The target is the bacterial phosphocarrier protein NPr.

Target sequence: MAKTTVTITNSLGMHARPAMAFVDTATGYNSSIKVVKDGQEVDGKSIMHLMMLAATKGTQLDIIADGDDADAAVAGLKDLVDRKFDEE

Starting minibinder sequence: DLFDFLKSLSKNKKSFNKKIVKKIMKILENIYLFIYKNVPDKNSKFYKKARSKIASALDFLVEAYKAQQ

This is the structural model for those sequences.
């Protein structure tokens, strides 16, 4: 089980394109992925649930992975978020 | 076209049920994941256009969901 904390820095936050990019990356890992905002936990492999978090610029999220590739999963997803989902 | 239909429904906020909107979003999510899995060239015009249209529909559906009673 691995956990990392990220901050949303892209201007529009977790709208459809970032959520799709997140899930594109997350589905490449075998680990289960959870994303937590202010105690609200969602499935990190669900575009719809990620969008429903309504995470805006400046929001902190925890990424939690559990499985054989959990360390690689949180590192890869953190990198994607730190690159602003390749939007900016 | 389905995306145009969904956009027109947002203008009548009281005609959408939150449960129906979530089902439509899940269907679009599944369509996207199928396209992602089965289109190898992510730089193709087809993939880029499909991704863009699905993203627009999902953003719109989130707004429709928020507008429900």
């Amino acid at each position: 089980m691995a956990k990392t904390t990220v901050t949303i820095t892209n201007s529009l936050g977790m709208h459809a394109r970032p959520a799709m990019a997140f899930v594109d990356t997350a589905t490449g890992y075998n680990s289960s992925i959870k994303v937590v905002k202010d105690g609200q936990e969602v499935d990190g492999k669900s575009i719809m649930h990620l969008m429903m978090l309504a995470a805006t610029k400046g929001t902190q999220l925890d990424i939690i992975a559990d499985g054989d590739d959990a360390d690689a999963a949180v590192a890869g997803l953190k990198d994607l978020v730190d690159r602003k989902f390749d939007e900016e | 076209d389905l995306f145009d239909f969904l956009k027109s429904l947002s203008k009548n906020k009281k005609s959408f049920n939150k449960k129906i909107v979530k089902k439509i979003m899940k269907i679009l999510e599944n369509i996207y994941l199928f396209i992602y899995k089965n289109v190898p060239d992510k730089n193709s015009k087809f993939y880029k256009k499909a991704r863009s249209k699905i993203a627009s529909a999902l953003d719109f559906l989130v707004e429709a969901y928020k507008a429900q009673q």

The structures and effects described here are predictions from a structural model, plausible but never checked by measurement.

The first mutant changes R to L at position 51, in the binder's third helix. With this substitution, the binder's predicted hold on the target loosens sharply. The original arginine lies against the target's M20 and forms a salt bridge with its D24. Leucine still meets M20 and also touches the target's R17, while the binder's I54 comes into contact with M20. But leucine has nothing to offer a carboxylate, and the added nonpolar contact apparently cannot make up for the lost pairing with D24. The starting design remains the parent sequence, the best design so far and the one on which the next mutant is built.

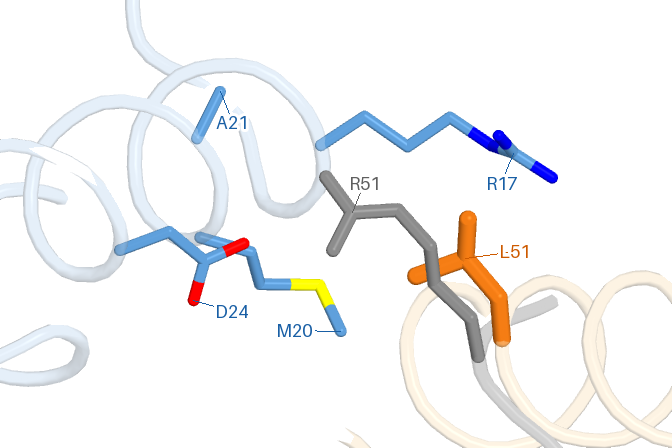
R to L at position 51, with the old side chain in gray, the new one in orange, and target residues R17, M20, A21 and D24 in blue. These views use one predicted model apiece and draw its polar contacts as dashes; only those that persist from model to model count as bonds in the text.

The variant with Y to W at position 65, further along the third helix, is expected to keep the affinity of the parent sequence. Both aromatic side chains rest against the target's M52. Nearby contacts shuffle: the binder's K22 reaches M52 as its M25 lets go of it, and its K26 settles against the target's M48. The larger ring seems to bring no net benefit, so tyrosine stays.

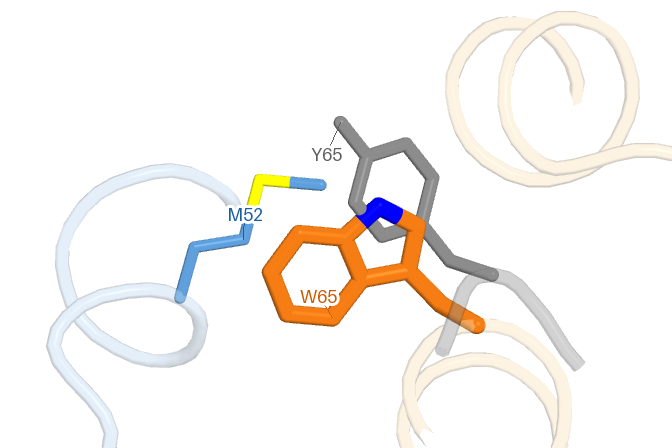
Y to W at position 65, beside the target's M52.

After N to D at position 12, in the first helix, the binder is predicted to hold on about as tightly as the parent sequence does. Neither side chain makes lasting contact with the target. A hydrogen bond appears elsewhere, between the binder's Y36 and the backbone of the target's D24, but without evident gain, and the substitution is not kept.

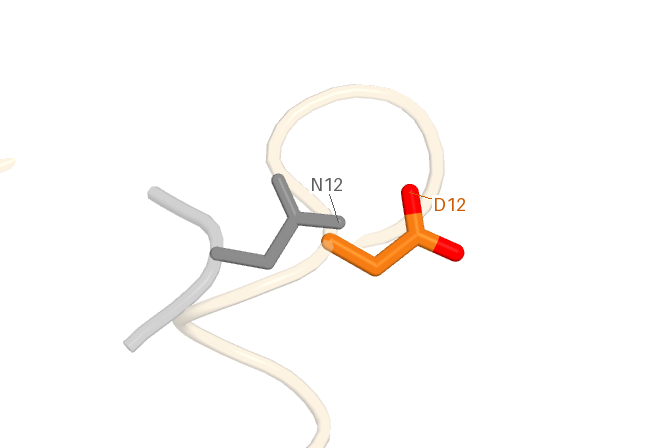
N to D at position 12, with no target residue near enough to draw.

The next mutant combines Y to R at position 47, L to V at position 58 and D to P at position 59, all in the third helix. It is predicted to bind far less tightly than the parent sequence. In the parent, the binder's Y47 only grazes the target's D24, L58 sits against the target's M51, and D59 touches the target's A16 and hydrogen bonds to its backbone.

The mutant cannot be placed reliably on the target, so its contacts are unknown. Proline cannot reproduce the aspartate's hydrogen bond and tends to disrupt helices, while valine has less reach than leucine. Either could matter, but the blame cannot be assigned to one substitution, and all three are dropped.

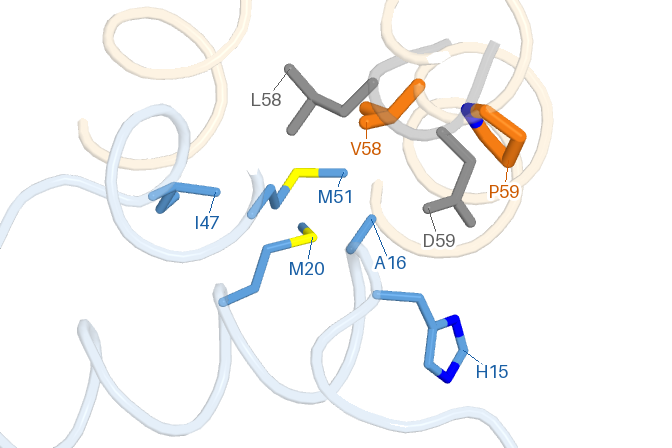
L to V at position 58 and D to P at position 59, laid onto the parent's pose, with target residues H15, A16, M20, I47 and M51.

With N to T at position 17, the binder's modelled hold on the target is essentially unchanged. This binder residue lies in a loop and has no consistent contact with the target in either form, which probably explains why swapping one small polar side chain for another matters so little. The parent keeps its asparagine.

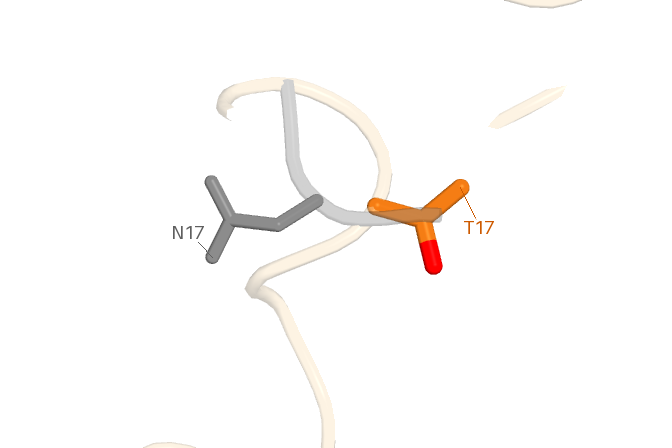
N to T at position 17, with no target residue close enough to show.

The variant with K to G at position 26, in the second helix, is expected to match the affinity of the parent sequence. The lysine only brushes the target's S46 and M48, and glycine retains a faint contact with M48. Since the whole side chain can go at little cost, it seems to contribute little to the interface. The change is not carried forward.

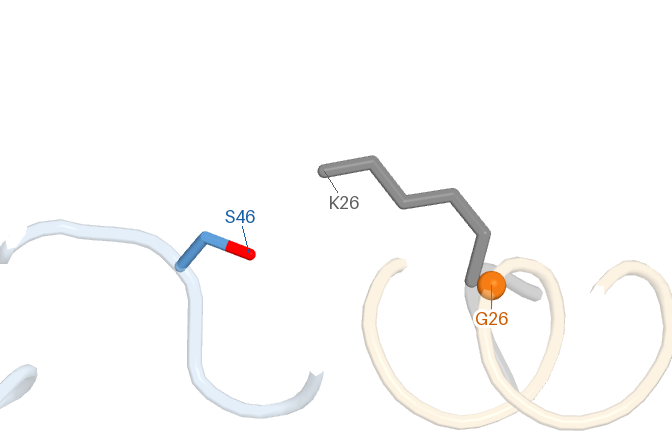
K to G at position 26, near the target's S46.

After A to R at position 55, in the third helix, the binder is predicted to hold on much more loosely than the parent sequence does. The small alanine fits against the target's R17 and M20. Arginine keeps those contacts and adds the target's A16, but it brings a positive charge close to the positive R17. The binder's S52 also loses its hydrogen bond to R17, although its K26 gains contact with the target's M48. Charge repulsion, perhaps together with crowding, is the likely problem, and alanine stays.

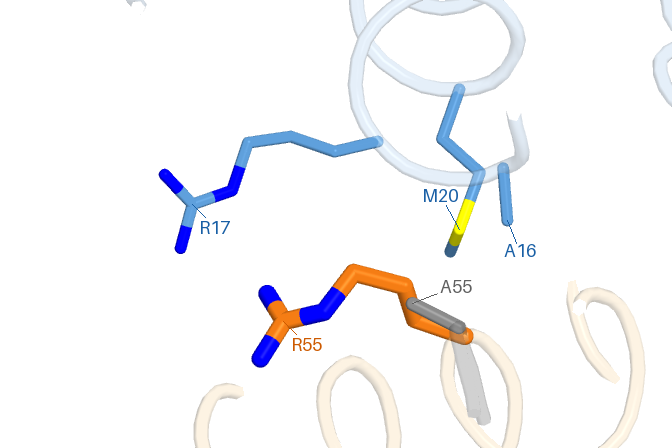
A to R at position 55, with target residues A16, R17 and M20.

Another mutant brings together Y to V at position 32, S to Q at position 52 and D to E at position 59. Its computed binding is far weaker than that of the parent sequence. Each substitution replaces a hydrogen bonding residue of the binder. Y32, in the second helix, bonds to the target's D24 and lies against its M20, D24 and I47. In the third helix, S52 bonds to the target's R17, and D59 to the backbone of the target's A16.

No trustworthy bound arrangement emerges for this mutant. Valine lacks the tyrosine's ring and hydroxyl, and the longer glutamine and glutamate may misplace their polar groups, but these possibilities cannot be separated. None of the changes is kept.

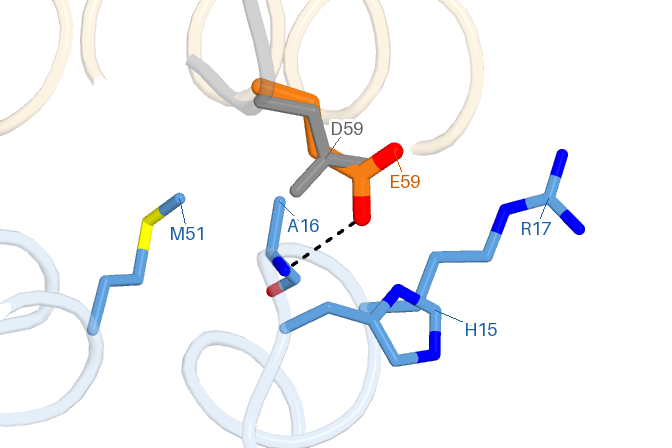
D to E at position 59, with target residues H15, A16, R17 and M51.

With K to S at position 26, the binder's predicted hold stays about the same. Like glycine, serine gives up the lysine's slight contact with the target's S46 and only skims its M48. The two results together suggest a tolerant position at the edge of the interface, and the parent sequence is left as it is.

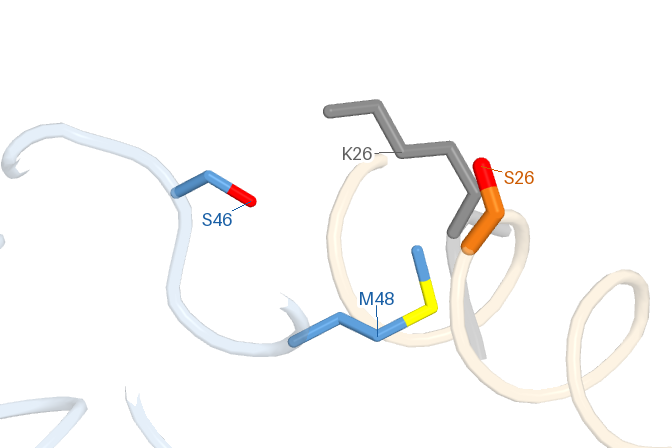
K to S at position 26, near target residues S46 and M48.

The variant with V to F at position 62, in the third helix, is predicted to gain affinity for the target. Valine reaches only the target's M51, whereas phenylalanine spans both M51 and M52. The binder's second helix gains contacts too: K22 with the target's M52, M25 with its M51, and K26 with its M48. Methionine side chains are flexible and mould well around aromatic rings, so the larger residue probably fills this hydrophobic patch more completely. This mutant becomes the parent sequence.

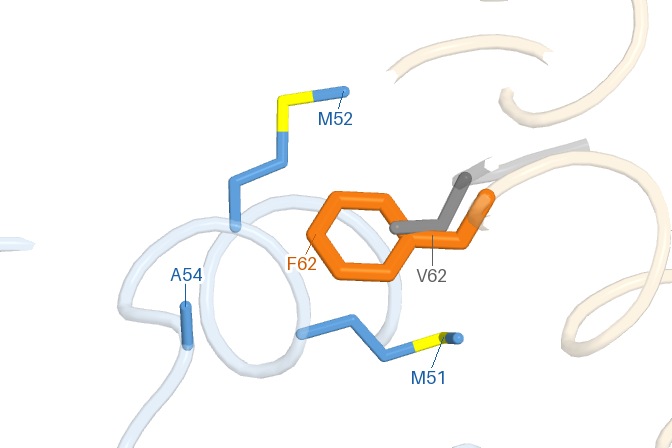
V to F at position 62, with target residues M51, M52 and A54.

After I to K at position 27, Y to R at position 36 and S to D at position 56, the binder is expected to hold on more tightly than the parent sequence does. In the second helix, the binder's Y36 already touches the target's D24 and hydrogen bonds to its backbone. Arginine preserves both interactions and adds a salt bridge to D24. In the third helix, the binder's S56 hardly reaches the target's R17, whereas aspartate forms a salt bridge with it. Binder position 27, in the second helix, has no regular partner on the target before or after.

Matching the target's charges is a plausible source of the gain, although no substitution here is tested alone. All three join F62 in the new parent sequence.

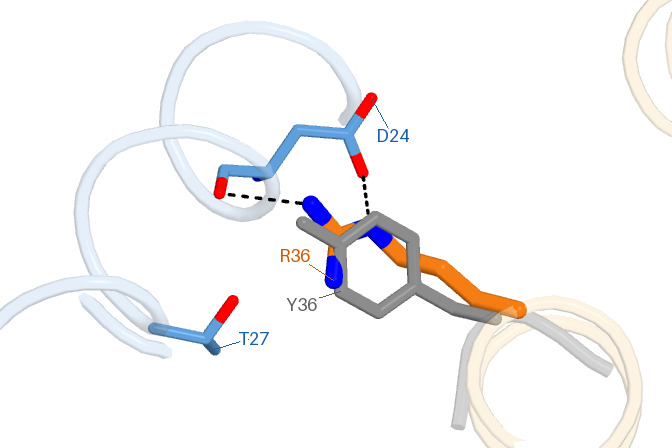
Y to R at position 36, with target residues D24 and T27.

The mutant with D to L at position 59 is predicted to bind far less tightly than this new parent. In the parent, the aspartate hydrogen bonds to the target's H15 and to the backbone of its A16, and also nestles against A16. Leucine is similar in size but cannot make these bonds, and it has only glancing contact with the target's H15, A16 and M51. This suggests that D59 is a polar anchor, which also fits the poor showing of the mutants that put proline or glutamate here. Aspartate stays.

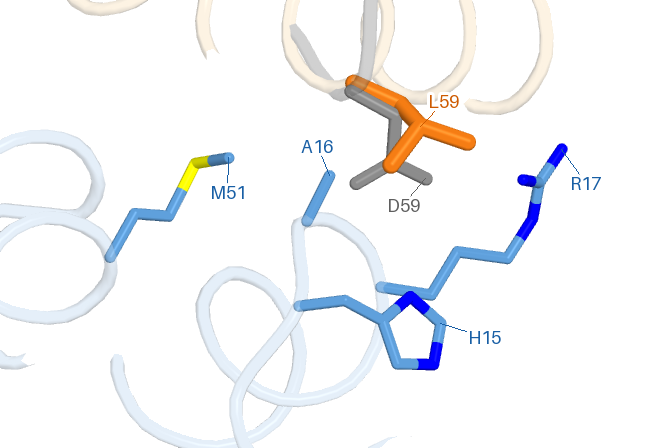
D to L at position 59, with target residues H15, A16, R17 and M51.

With S to P at position 44, E to D at position 63 and A to V at position 64, the binder's modelled hold loosens. The first lies in a loop and the others in the third helix. None has a persistent contact with the target in either form, so the contacts do not explain the loss. Aspartate and valine favor helices less than glutamate and alanine do, which might unsettle the binder's own fold. The set is discarded.

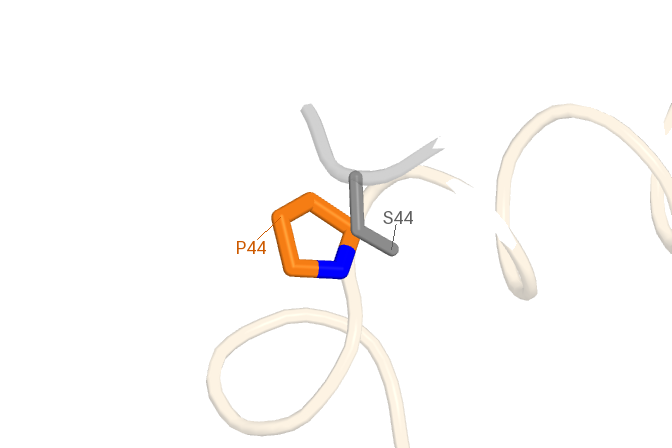
S to P at position 44, with no target residue within drawing range.

The variant with F to Y at position 5, in the first helix, is expected to retain the affinity of the parent sequence. Neither ring engages the target in a sustained way, so the added hydroxyl appears to have no partner there. Phenylalanine remains.

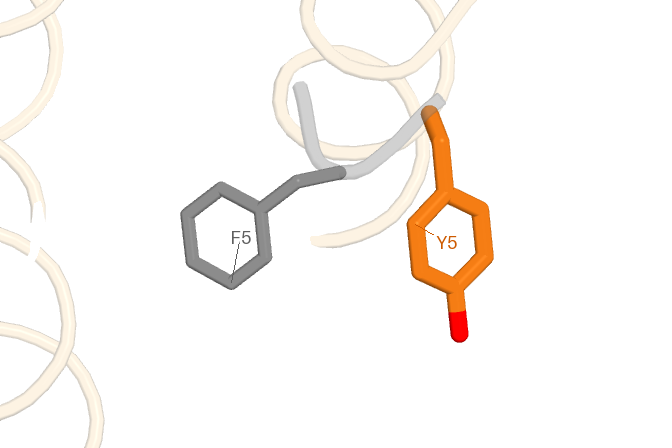
F to Y at position 5, with the old binder laid onto the new pose and no target residue near enough to draw.

After K to L at position 66, the binder is predicted to hold on about as firmly as the parent sequence does. This third-helix position is next to the binder's Y65, which touches the target, yet neither lysine nor leucine makes a stable contact of its own. Extra hydrophobic surface seems to be of little use with nothing to rest against, and it is not adopted.

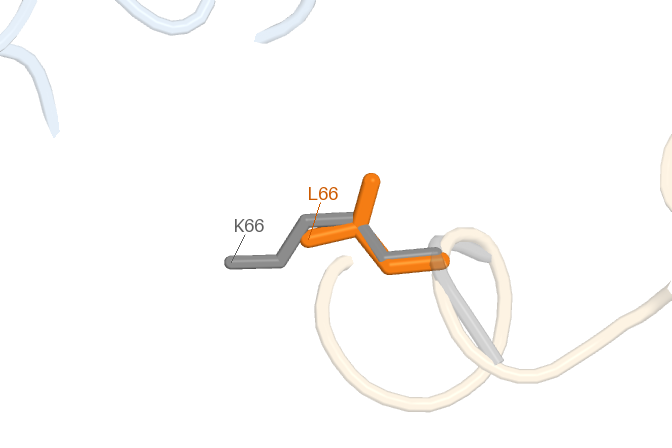
K to L at position 66, with no target residue close enough to appear.

The mutant with F to L at position 16, in a binder loop, has about the same computed affinity as the parent sequence. Neither side chain keeps contact with the target. Elsewhere, a backbone hydrogen bond appears between the binder's S52 and the target's R17, with no apparent payoff. The parent carries on unchanged.

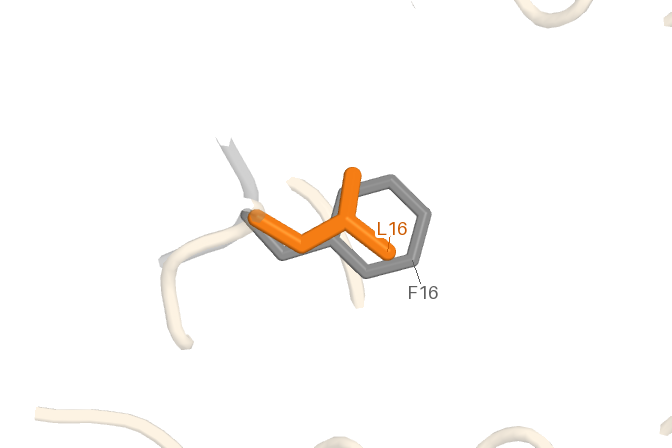
F to L at position 16, with no target residue near enough to show.

With R to K at position 36, S to E at position 52 and I to F at position 54, the binder's predicted hold weakens. Lysine still touches the target's D24 and gains a hydrogen bond to its T27, but here it lacks the arginine's salt bridge and backbone hydrogen bond to D24. Glutamate turns the serine's hydrogen bond with the target's R17 into a salt bridge. In the same third helix, phenylalanine only grazes the target's M20, as isoleucine does. The lost bonds to D24 or the added bulk could be responsible, and the new salt bridge is evidently not enough to compensate. The set is not kept.

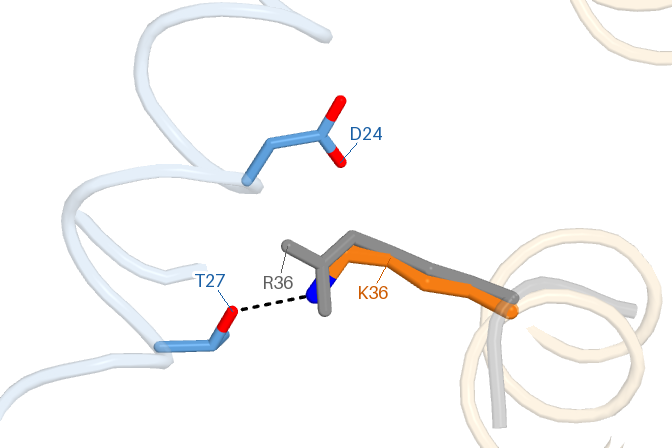
R to K at position 36, with target residues D24 and T27.

The variant with Y to L at position 32, R to S at position 36 and R to Y at position 51 is expected to lose affinity for the target. In the parent sequence, all three binder residues bond to the target's D24. Leucine keeps contact with the target's M20 but loses its I47 and the hydrogen bond to D24. Serine falls out of regular contact altogether. The new tyrosine still lies against M20, but offers D24 a hydrogen bond in place of a salt bridge. Thinning this network probably accounts for the loss, though each substitution's share is unknown, and the parent stands.

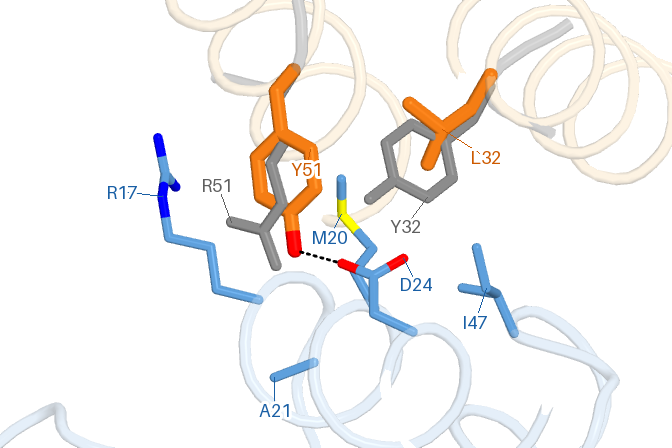
R to Y at position 51 and Y to L at position 32, with target residues R17, M20, A21, D24 and I47.

After R to K at position 36 on its own, the binder is predicted to hold on about as tightly as the parent sequence does. This time lysine keeps the contact, backbone hydrogen bond and salt bridge with the target's D24, and adds a hydrogen bond to its T27. Either positive side chain seems to serve. The earlier loss with this lysine therefore probably depends on the accompanying substitutions at binder positions 52 and 54, singly or in combination. Arginine is retained.

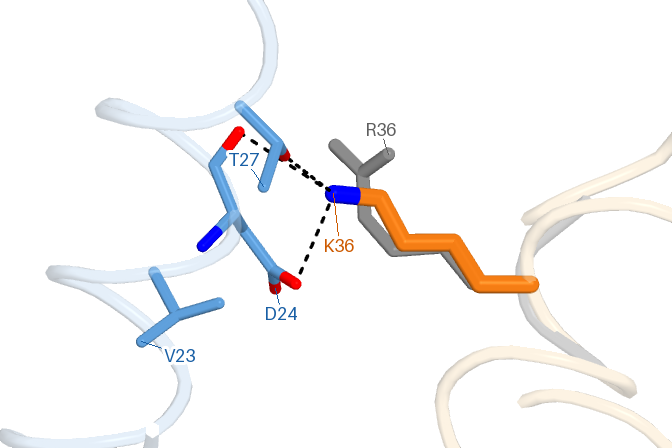
R to K at position 36, with target residues V23, D24 and T27.

The best design overall carries I to K at position 27, Y to R at position 36, S to D at position 56 and V to F at position 62. It is predicted to bind more tightly than the starting design, and its interface is modelled with confidence.

Final sequence: DLFDFLKSLSKNKKSFNKKIVKKIMKKLENIYLFIRKNVPDKNSKFYKKARSKIADALDFLFEAYKAQQ

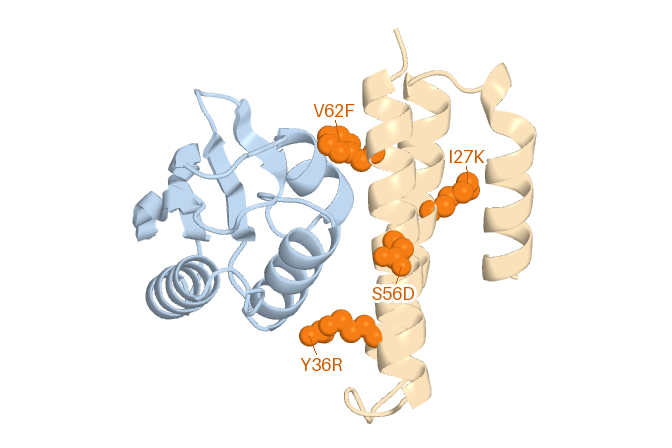
The whole final complex, with the target in pale blue, the binder in pale orange, and the side chains that differ from the start as orange spheres.

Against NPr, the predictions favor a binder whose second and third helices cover a methionine-rich surface and satisfy the polar groups beside it. Hydrophobic side chains at binder positions 25, 58, 62 and 65 meet the patch formed by the target's M48, M51 and M52, with phenylalanine preferred to valine at 62. The target's D24 is best served by positive residues at binder positions 36 and 51, together with the hydroxyl of Y32. Around the target's R17, the favored arrangement is a small alanine at binder position 55, a hydrogen bonding serine at 52 and an aspartate at 56. The binder's D59 anchors the target's H15 and A16. Its E29 similarly bonds to the target's S46 and the backbone of I47 and M48, although no mutant tests its importance.

The predictions argue against a bulky positive residue at binder position 55, against trading the charged side chains at 51 or 59 for leucine, and against stripping partners from the target's D24. Single substitutions at the rim or away from the interface make little predicted difference, but several together can weaken the modelled binding even when none touches the target.